# Nanobody variants against a Bacteroidota reductase-domain protein

The target was the pyrroline-5-carboxylate reductase catalytic N-terminal domain-containing protein from Bacteroidota.

Target sequence: MKIGILGSGNMGGKIGKLWGLAGHEVMFSSRNPQKLTTLTEGLKSGHVGTVTETIEFAEIILLAINYWTIKEVTEQLGASAKTIIDLTNPYKWSEKSGLERVIAEDISGAETLQNELKTSIIIKAFSSHQANALEKHHSNPKLSVLYTCNSENGKQVAETLIEDAGFVPVYYGGLDKSKDIELFGKFSNKLMTLEEAKIEITK

Starting nanobody, numbered sequentially along the chain: EVQLVESGGGLVQPGRSLTLSCAASGFLLSNYVNGWYRQAPGKQRELVAAIVLDDTYYADSVKGRFTISRDNAKNSIYLQMNSLRPEDTALYYCAAIDLRRKKEYWGQGTQVTVSS

Computed backbone of the complex, before any changes:
């Protein structure tokens, strides 16, 4: 698949590299692409580009940007029909107030994103894990990654890409359940095997 | 019996370093926003540094001099304070904050005094 990474920081860079190593075509985005060339080392089809170039390249977008920049990106996406794996959390940081939620308590970040991008398929996954914990436990024993999605096509993409990153995909429900797997949700920062996840999601 | 216990404070000369430690019992720090706050005499308590998941944040006044870290195995956070200045003199608190449930846990504080 052609995968664009928007936000090539710690999580975006690591997950994007895992997909590149699994054989997907991956473009990493930056406003300064030269600083990202180390991410493509060892990849057969690894690329670096601007945000605009990455959106044009990608069928699948990993959205791993800071939430306060999300509006600029959604405007560039516009009415394009992409499949988007949303890693964002609806929080901003300020020195005065610390970490602050910037959307209503009764809606998820994923639902908010879907409302802004009506023609795209939104998958919520990976948004509340520490990158080092995922990297340490990648592939053996495999940890589960819970995801939410409203679309059957989106579920097929999520199943493939979560598995290709070295994890066990676990469908948790529609986007209306996304708060539970976003930062500070019920499953935030939980490391679970498939068997543990099956038990915990029925509670 | 939920506790946050700070340690590592003391009296030091300007330009020296200290490491503050905060150990949690009764809950997992990694499930919260973890932070160091300080309160100087006659001033309001202010945020110094915070960590959530892999992201760290710093007040401008300490950026480049202080480093927050977390050891999940020891259920502890640390504040490495380098190049200390007299204006860093304060009572330093460790905190763990759950923004969705509006739960906050605070330590009793450890004093840092920077004096020539």
């Amino acid at each position: 698949m052609k995968i664009g990474i928007l936000g090539s920081g710690n999580m975006g860079g690591k997950i994007g590299k895992l997909w590149g190593l699994a054989g997907h075509e991956v473009m990493f985005s930056s406003r300064n692409p030269q600083k990202l060339t180390t991410l493509t080392e060892g990849l057969k089809s690894g690329h670096v580009g601007t945000v605009t170039e990455t959106i044009e390249f990608a069928e699948i977008i990993l959205l791993a940007i800071n939430y306060w920049t999300i509006k600029e990106v959604t405007e560039q996406l516009g009415a394009s029909a992409k499949t988007i794996i949303d890693l964002t959390n609806p929080y901003k940081w300020s020195e005065k107030s610390g970490l602050e939620r910037v959307i209503a308590e009764d809606i998820s970040g994923a639902e908010t994103l879907q409302n802004e991008l009506k023609t795209s398929i939104i998958i919520k996954a990976f948004s509340s894990h520490q990158a080092n914990a995922l990297e340490k436990h990648h592939s053996n024993p495999k940890l589960s990654v819970l995801y939410t999605c409203n679309s059957e096509n989106g579920k097929q993409v999520a199943e493939t890409l979560i598995e290709d990153a070295g994890f066990v995909p676990v469908y948790y429900g529609g986007l209306d359940k996304s708060k539970d797997i976003e930062l500070f949700g019920k499953f935030s920062n939980k490391l679970m095997t498939l068997e543990e996840a099956k038990i915990e999601i029925t509670k | 019996e939920v506790q946050l216990v700070e340690s590592g404070g003391g009296l030091v000369q300007p330009g020296r370093s200290l490491t503050l430690s905060c150990a949690a019992s009764g809950f997992l720090l990694s499930n919260y926003v973890n932070g160091w706050y300080r309160q100087a005499p006659g001033k309001q308590r202010e945020l110094v540094a915070a960590i959530v998941l892999d992201d760290t944040y710093y007040a401008d006044s300490v950026k480049g001099r202080f480093t927050i870290s977390r050891d999940n195995a020891k259920n502890s956070i640390y504040l490495q304070m380098n190049s200390l200045r007299p204006e860093d003199t304060a009572l330093y608190y460790c905190a763990a904050i759950d923004l969705r449930r509006k739960k906050e846990y605070w330590g009793q504080g450890t004093q840092v005094t920077v004096s020539s």

All structures and binding outcomes here were computed predictions, and none was measured in an experiment.

## CDR2 and CDR3 at target W93 and F184

Upon Y57F, the complex was predicted to form about as readily as with the starting design, which remained the reference. In CDR2, phenylalanine kept the tyrosine's contact with target W93 and also reached target W68. The hydroxyl therefore seemed dispensable.

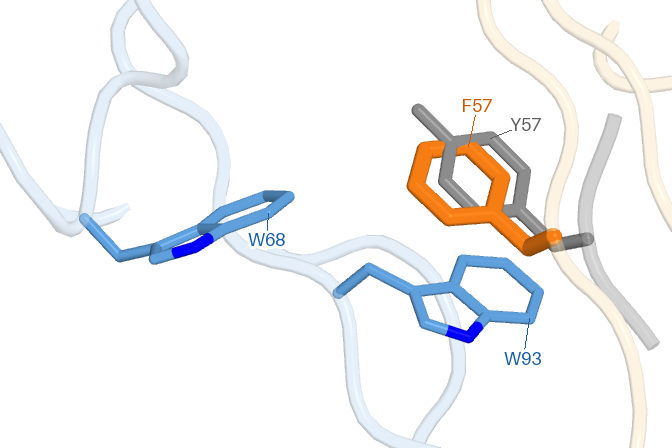
Y57F beside target W68 and W93, with the old side chain gray, the new one orange and target residues blue. Throughout, dashed lines are the polar contacts of just the one model drawn; the text follows the consensus of the predictions, so the two can differ.

The next candidate, L99P in CDR3, was a predicted improvement and became the reference. Leucine had touched target Y91, L99 and F184, whereas proline kept only F184. However, binder R101 gained a hydrogen bond to the target F184 backbone, and binder V33 reached target L99. Proline restricts backbone motion, so it may have held the loop in a shape that served its neighbors.

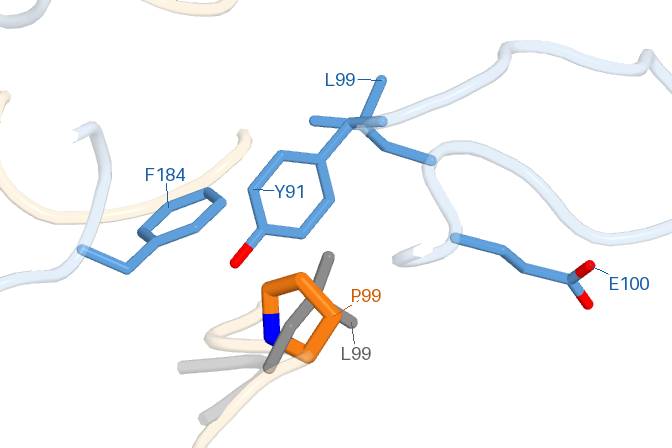
L99P with target Y91, L99, E100 and F184.

V52M+Y58R in CDR2 strengthened modelled binding, and both swaps were carried forward. Valine had rested on target L183, while the longer methionine spanned the hydrophobic patch of target L99, L183 and F184. Binder Y58 had only grazed target E95, and arginine found no lasting partner. Nearby, binder D55 gained a hydrogen bond to target W93. Neither swap could be credited separately.

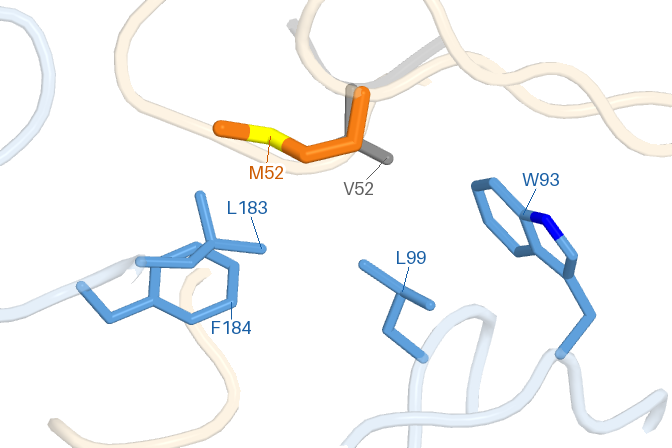
V52M with target W93, L99, L183 and F184.

With R100Y in CDR3, the complex was expected to form as readily as before, so the reference stayed. Arginine had made a salt bridge with target E105 but sat near the positive target K179. Tyrosine lay against K179 and kept the contact with target F184. Relief from repulsion may have offset the lost salt bridge.

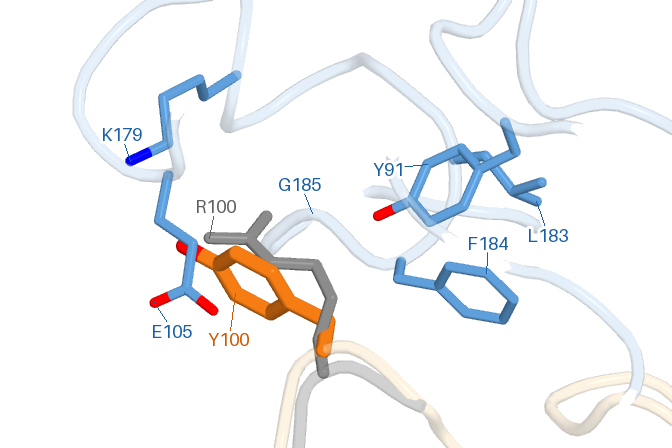
R100Y with target Y91, E105, K179 and F184.

V33M+M52V improved on the reference in the predictions and replaced it. In CDR1, M33 kept target W93 and L99 but gave up F184, while the restored V52 touched all three plus L183. Binder D98 gained contact with target F184, and binder R100 traded its salt bridge for a hydrogen bond to the target K179 backbone. Positions 33 and 52 shared one patch, so the gain may have reflected how the pair fitted together.

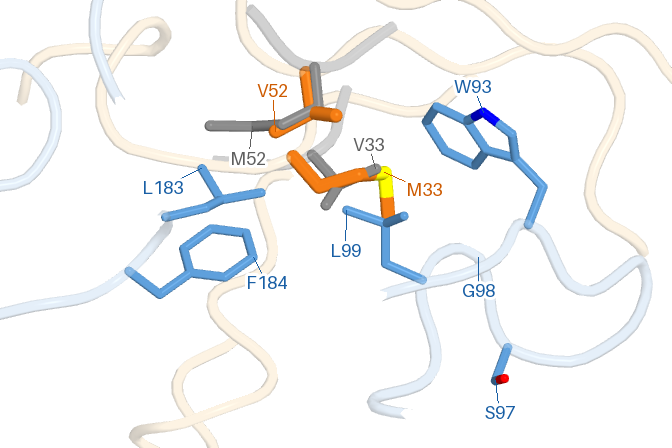
V33M+M52V with target W93, L99, L183 and F184.

## The polar contacts and the hydrophobic patch

D54T+Y57M in CDR2 left predicted binding about as it was and was not kept. Threonine lost the aspartate's contact with target Q130 but preserved its hydrogen bond to the target A131 backbone. Methionine took over the tyrosine's place against target W93. Apparently position 54 could do without a charge, and position 57 without a ring.

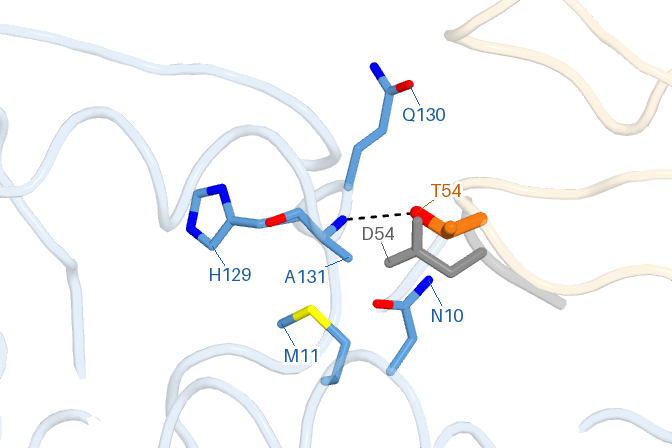
D54T with target N10, Q130 and A131.

Upon N31L+D98P, the modelled complex formed far less readily. In CDR1, leucine could not reproduce the asparagine's hydrogen bond to target N189, and binder S30 lost one to the same residue. In CDR3, proline gave up the aspartate's contact with target F184. Lost polar pairing, a distorted loop or both could have been responsible.

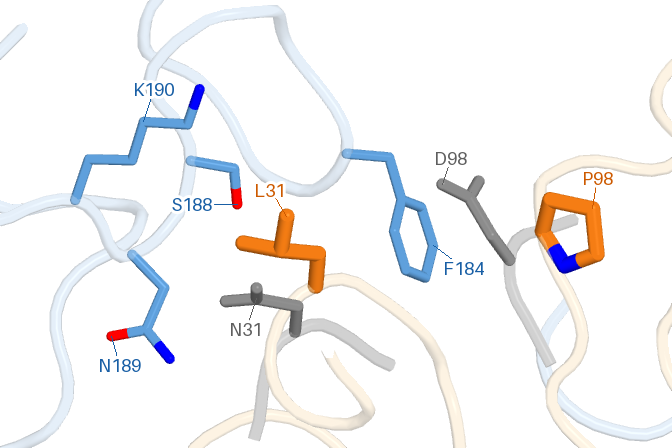
N31L+D98P with target F184, S188 and N189.

The candidate M33L+V52A was a predicted regression from the reference. L33 touched more of the target than methionine had, adding G98 and F184. Alanine, however, only brushed target W93, L99 and L183, where valine had been well seated. The wider reach at position 33 probably could not make up for an underfilled space at 52.

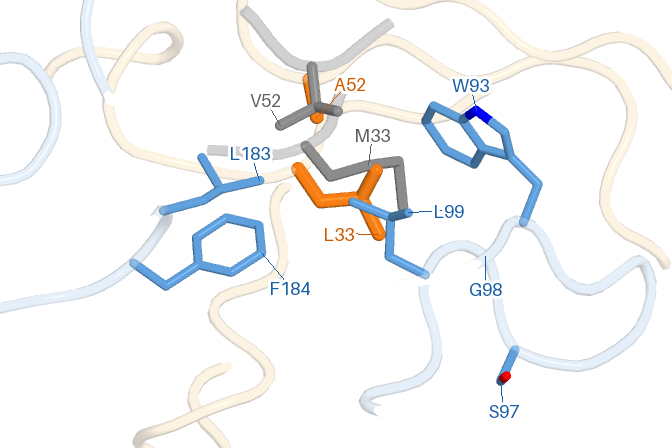
M33L+V52A with target W93, G98, L99, L183 and F184.

D54Y+D98M greatly weakened computed binding. Tyrosine left the aspartate's site at target N10, Q130 and A131, instead touching target M11 and hydrogen bonding to the target L87 backbone. M98 still met target F184, but binder R101 lost its bond to that residue's backbone. The ring may have been too bulky for the original site, although the CDR3 swap could also have contributed.

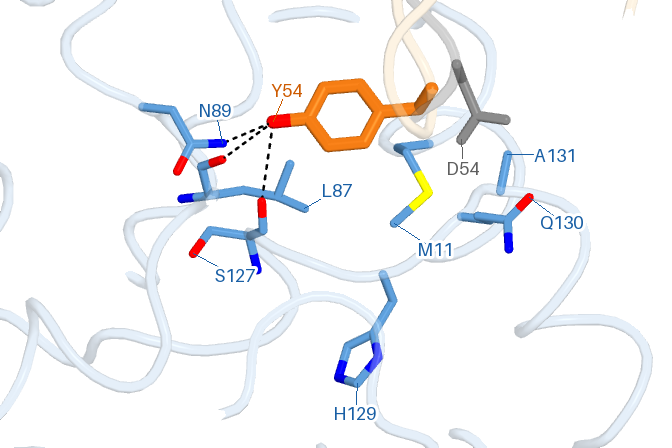
D54Y with target M11, L87, Q130 and A131.

## Around target W93

With D55W in CDR2, the complex was predicted to form about as readily, and the reference was unchanged. Aspartate had both touched target W93 and hydrogen bonded to it, whereas tryptophan leaned on target N89. Either that bond contributed little or the new packing compensated for it.

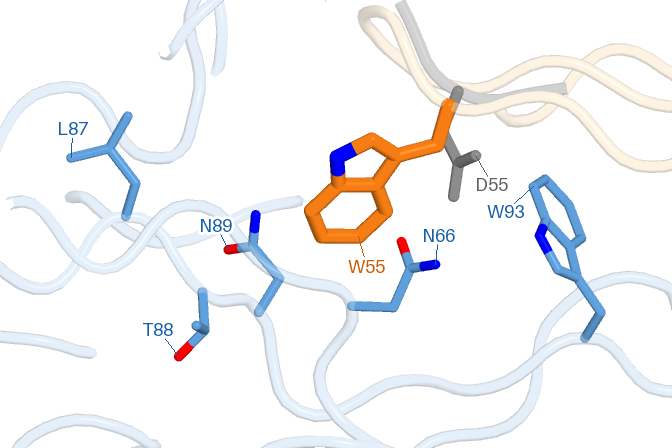
D55W with target N89 and W93.

D55M+P99M marked a step back from the reference in the predictions. M55 lost the hydrogen bond to target W93 and made only glancing contacts. M99 kept target F184 and added target L99, resembling the earlier leucine. Since position 55 had already tolerated losing that bond, removal of the proline's constraint was a plausible cause, though this pair did not isolate it.

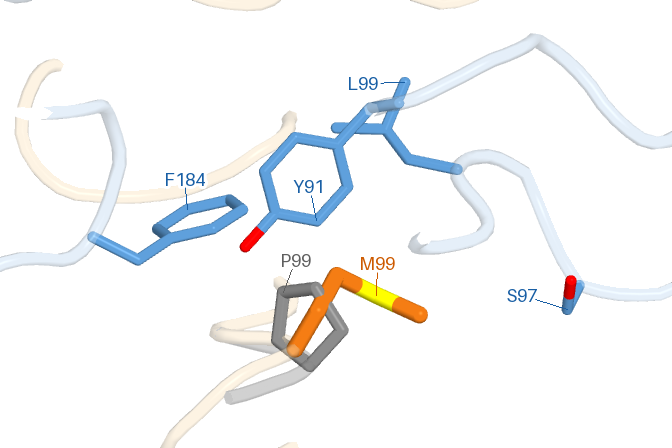
P99M with target Y91, S97, L99 and F184.

D55F+Y57R weakened predicted binding. Phenylalanine gave up the hydrogen bond and merely skimmed target N66 and W93. Arginine still lay against W93, as tyrosine had, but binder M33 lost contact with it. Looser packing around this target tryptophan may have explained the decline.

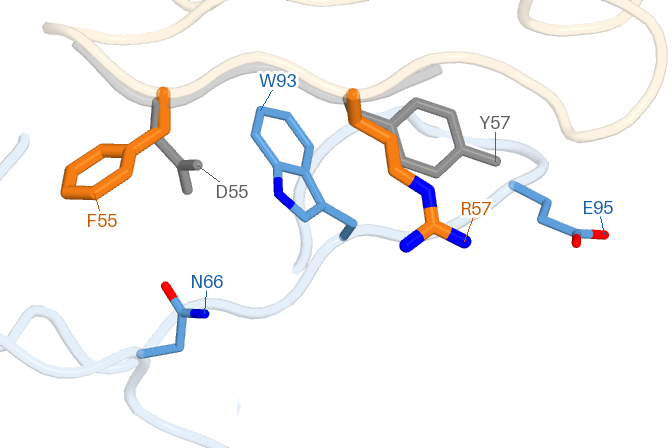
D55F+Y57R with target N66, W93 and E95.

## The loops facing target F184, L99 and A131

Upon I51F+D98G, the complex was computed to form far less readily. In the reference, I51 of CDR2 had scarcely reached target W93, and D98 had rested on target F184. The candidate could not be placed reliably on the target, so no new contacts could explain the result. Added bulk at 51 or added flexibility at 98 might have disturbed the loops.

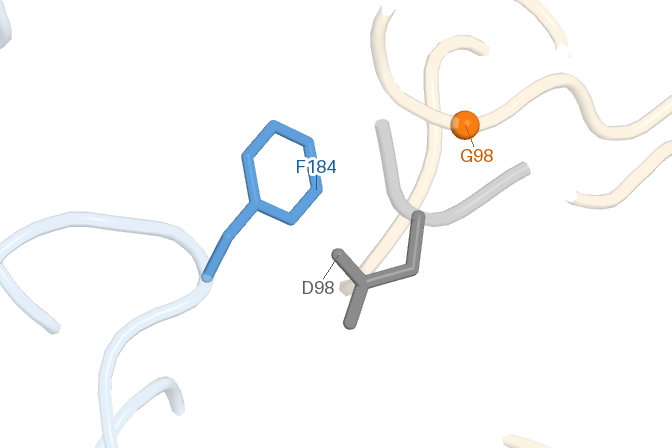
D98G with target F184.

M33V+Y57H brought no clear predicted change from the reference and was not carried forward. V33 lost target W93 but kept L99 and added G98 and F184. Histidine maintained the tyrosine's contact with W93, while binder D55 lost its hold there. This cautioned against attributing the earlier gain to M33 alone.

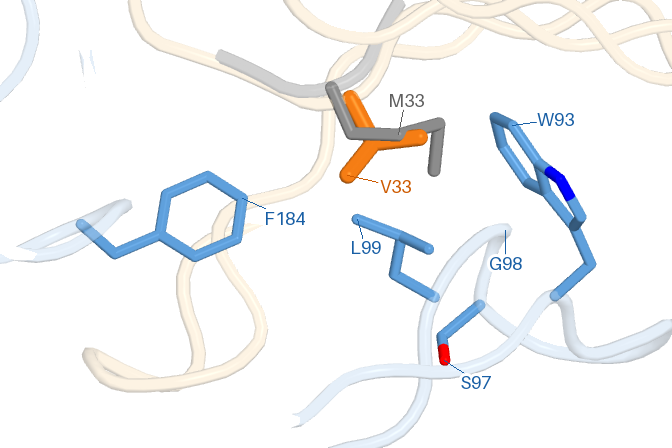
M33V with target W93, G98, L99 and F184.

D54L sharply weakened modelled binding. Leucine still touched target Q130 and A131, but lost target N10 and the hydrogen bond to the A131 backbone. Threonine had kept that bond in a tolerated candidate, and tyrosine had lost it in a much poorer one. Together these results suggested that the site needed a small side chain able to hydrogen bond.

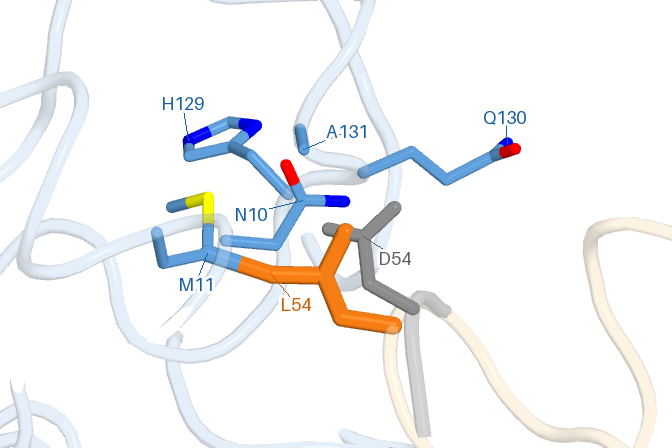
D54L with target N10, Q130 and A131.

## The interface as a whole

The best design was the reference reached with V33M+M52V. It differed from the start by V33M+Y58R+L99P and was predicted to bind far better, with a confidently modelled interface.

Final sequence: EVQLVESGGGLVQPGRSLTLSCAASGFLLSNYMNGWYRQAPGKQRELVAAIVLDDTYRADSVKGRFTISRDNAKNSIYLQMNSLRPEDTALYYCAAIDPRRKKEYWGQGTQVTVSS

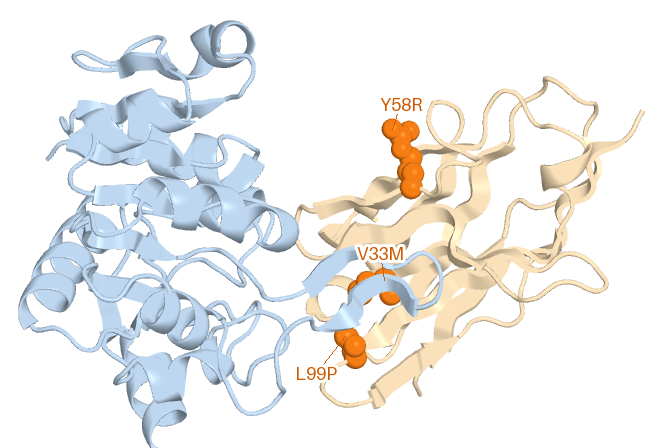
The final complex, with the target pale blue, the binder pale orange and side chains that differ from the start as orange spheres.

The predictions favored hydrophobic cover over target W93, L99, L183 and F184, supplied by binder M33, A50, V52, L53, Y57 and P99. Position 52 appeared to need at least the bulk of valine, and position 99 did best with proline despite its fewer contacts. There was more freedom at 57, where phenylalanine, methionine and histidine all appeared in neutral candidates, as did valine at 33 and tryptophan at 55.

Around that patch, the predictions favored hydrogen bonds: aspartate or threonine at binder 54 for the target A131 backbone, binder S30 and N31 for target N189, and binder R101 for the backbone of target F184 and G185. The clearest thing to avoid was a large hydrophobic residue at 54. Keeping binder N31, I51 and D98 also looked prudent, since every candidate that replaced one was predicted to bind far worse, although none of the three was changed alone.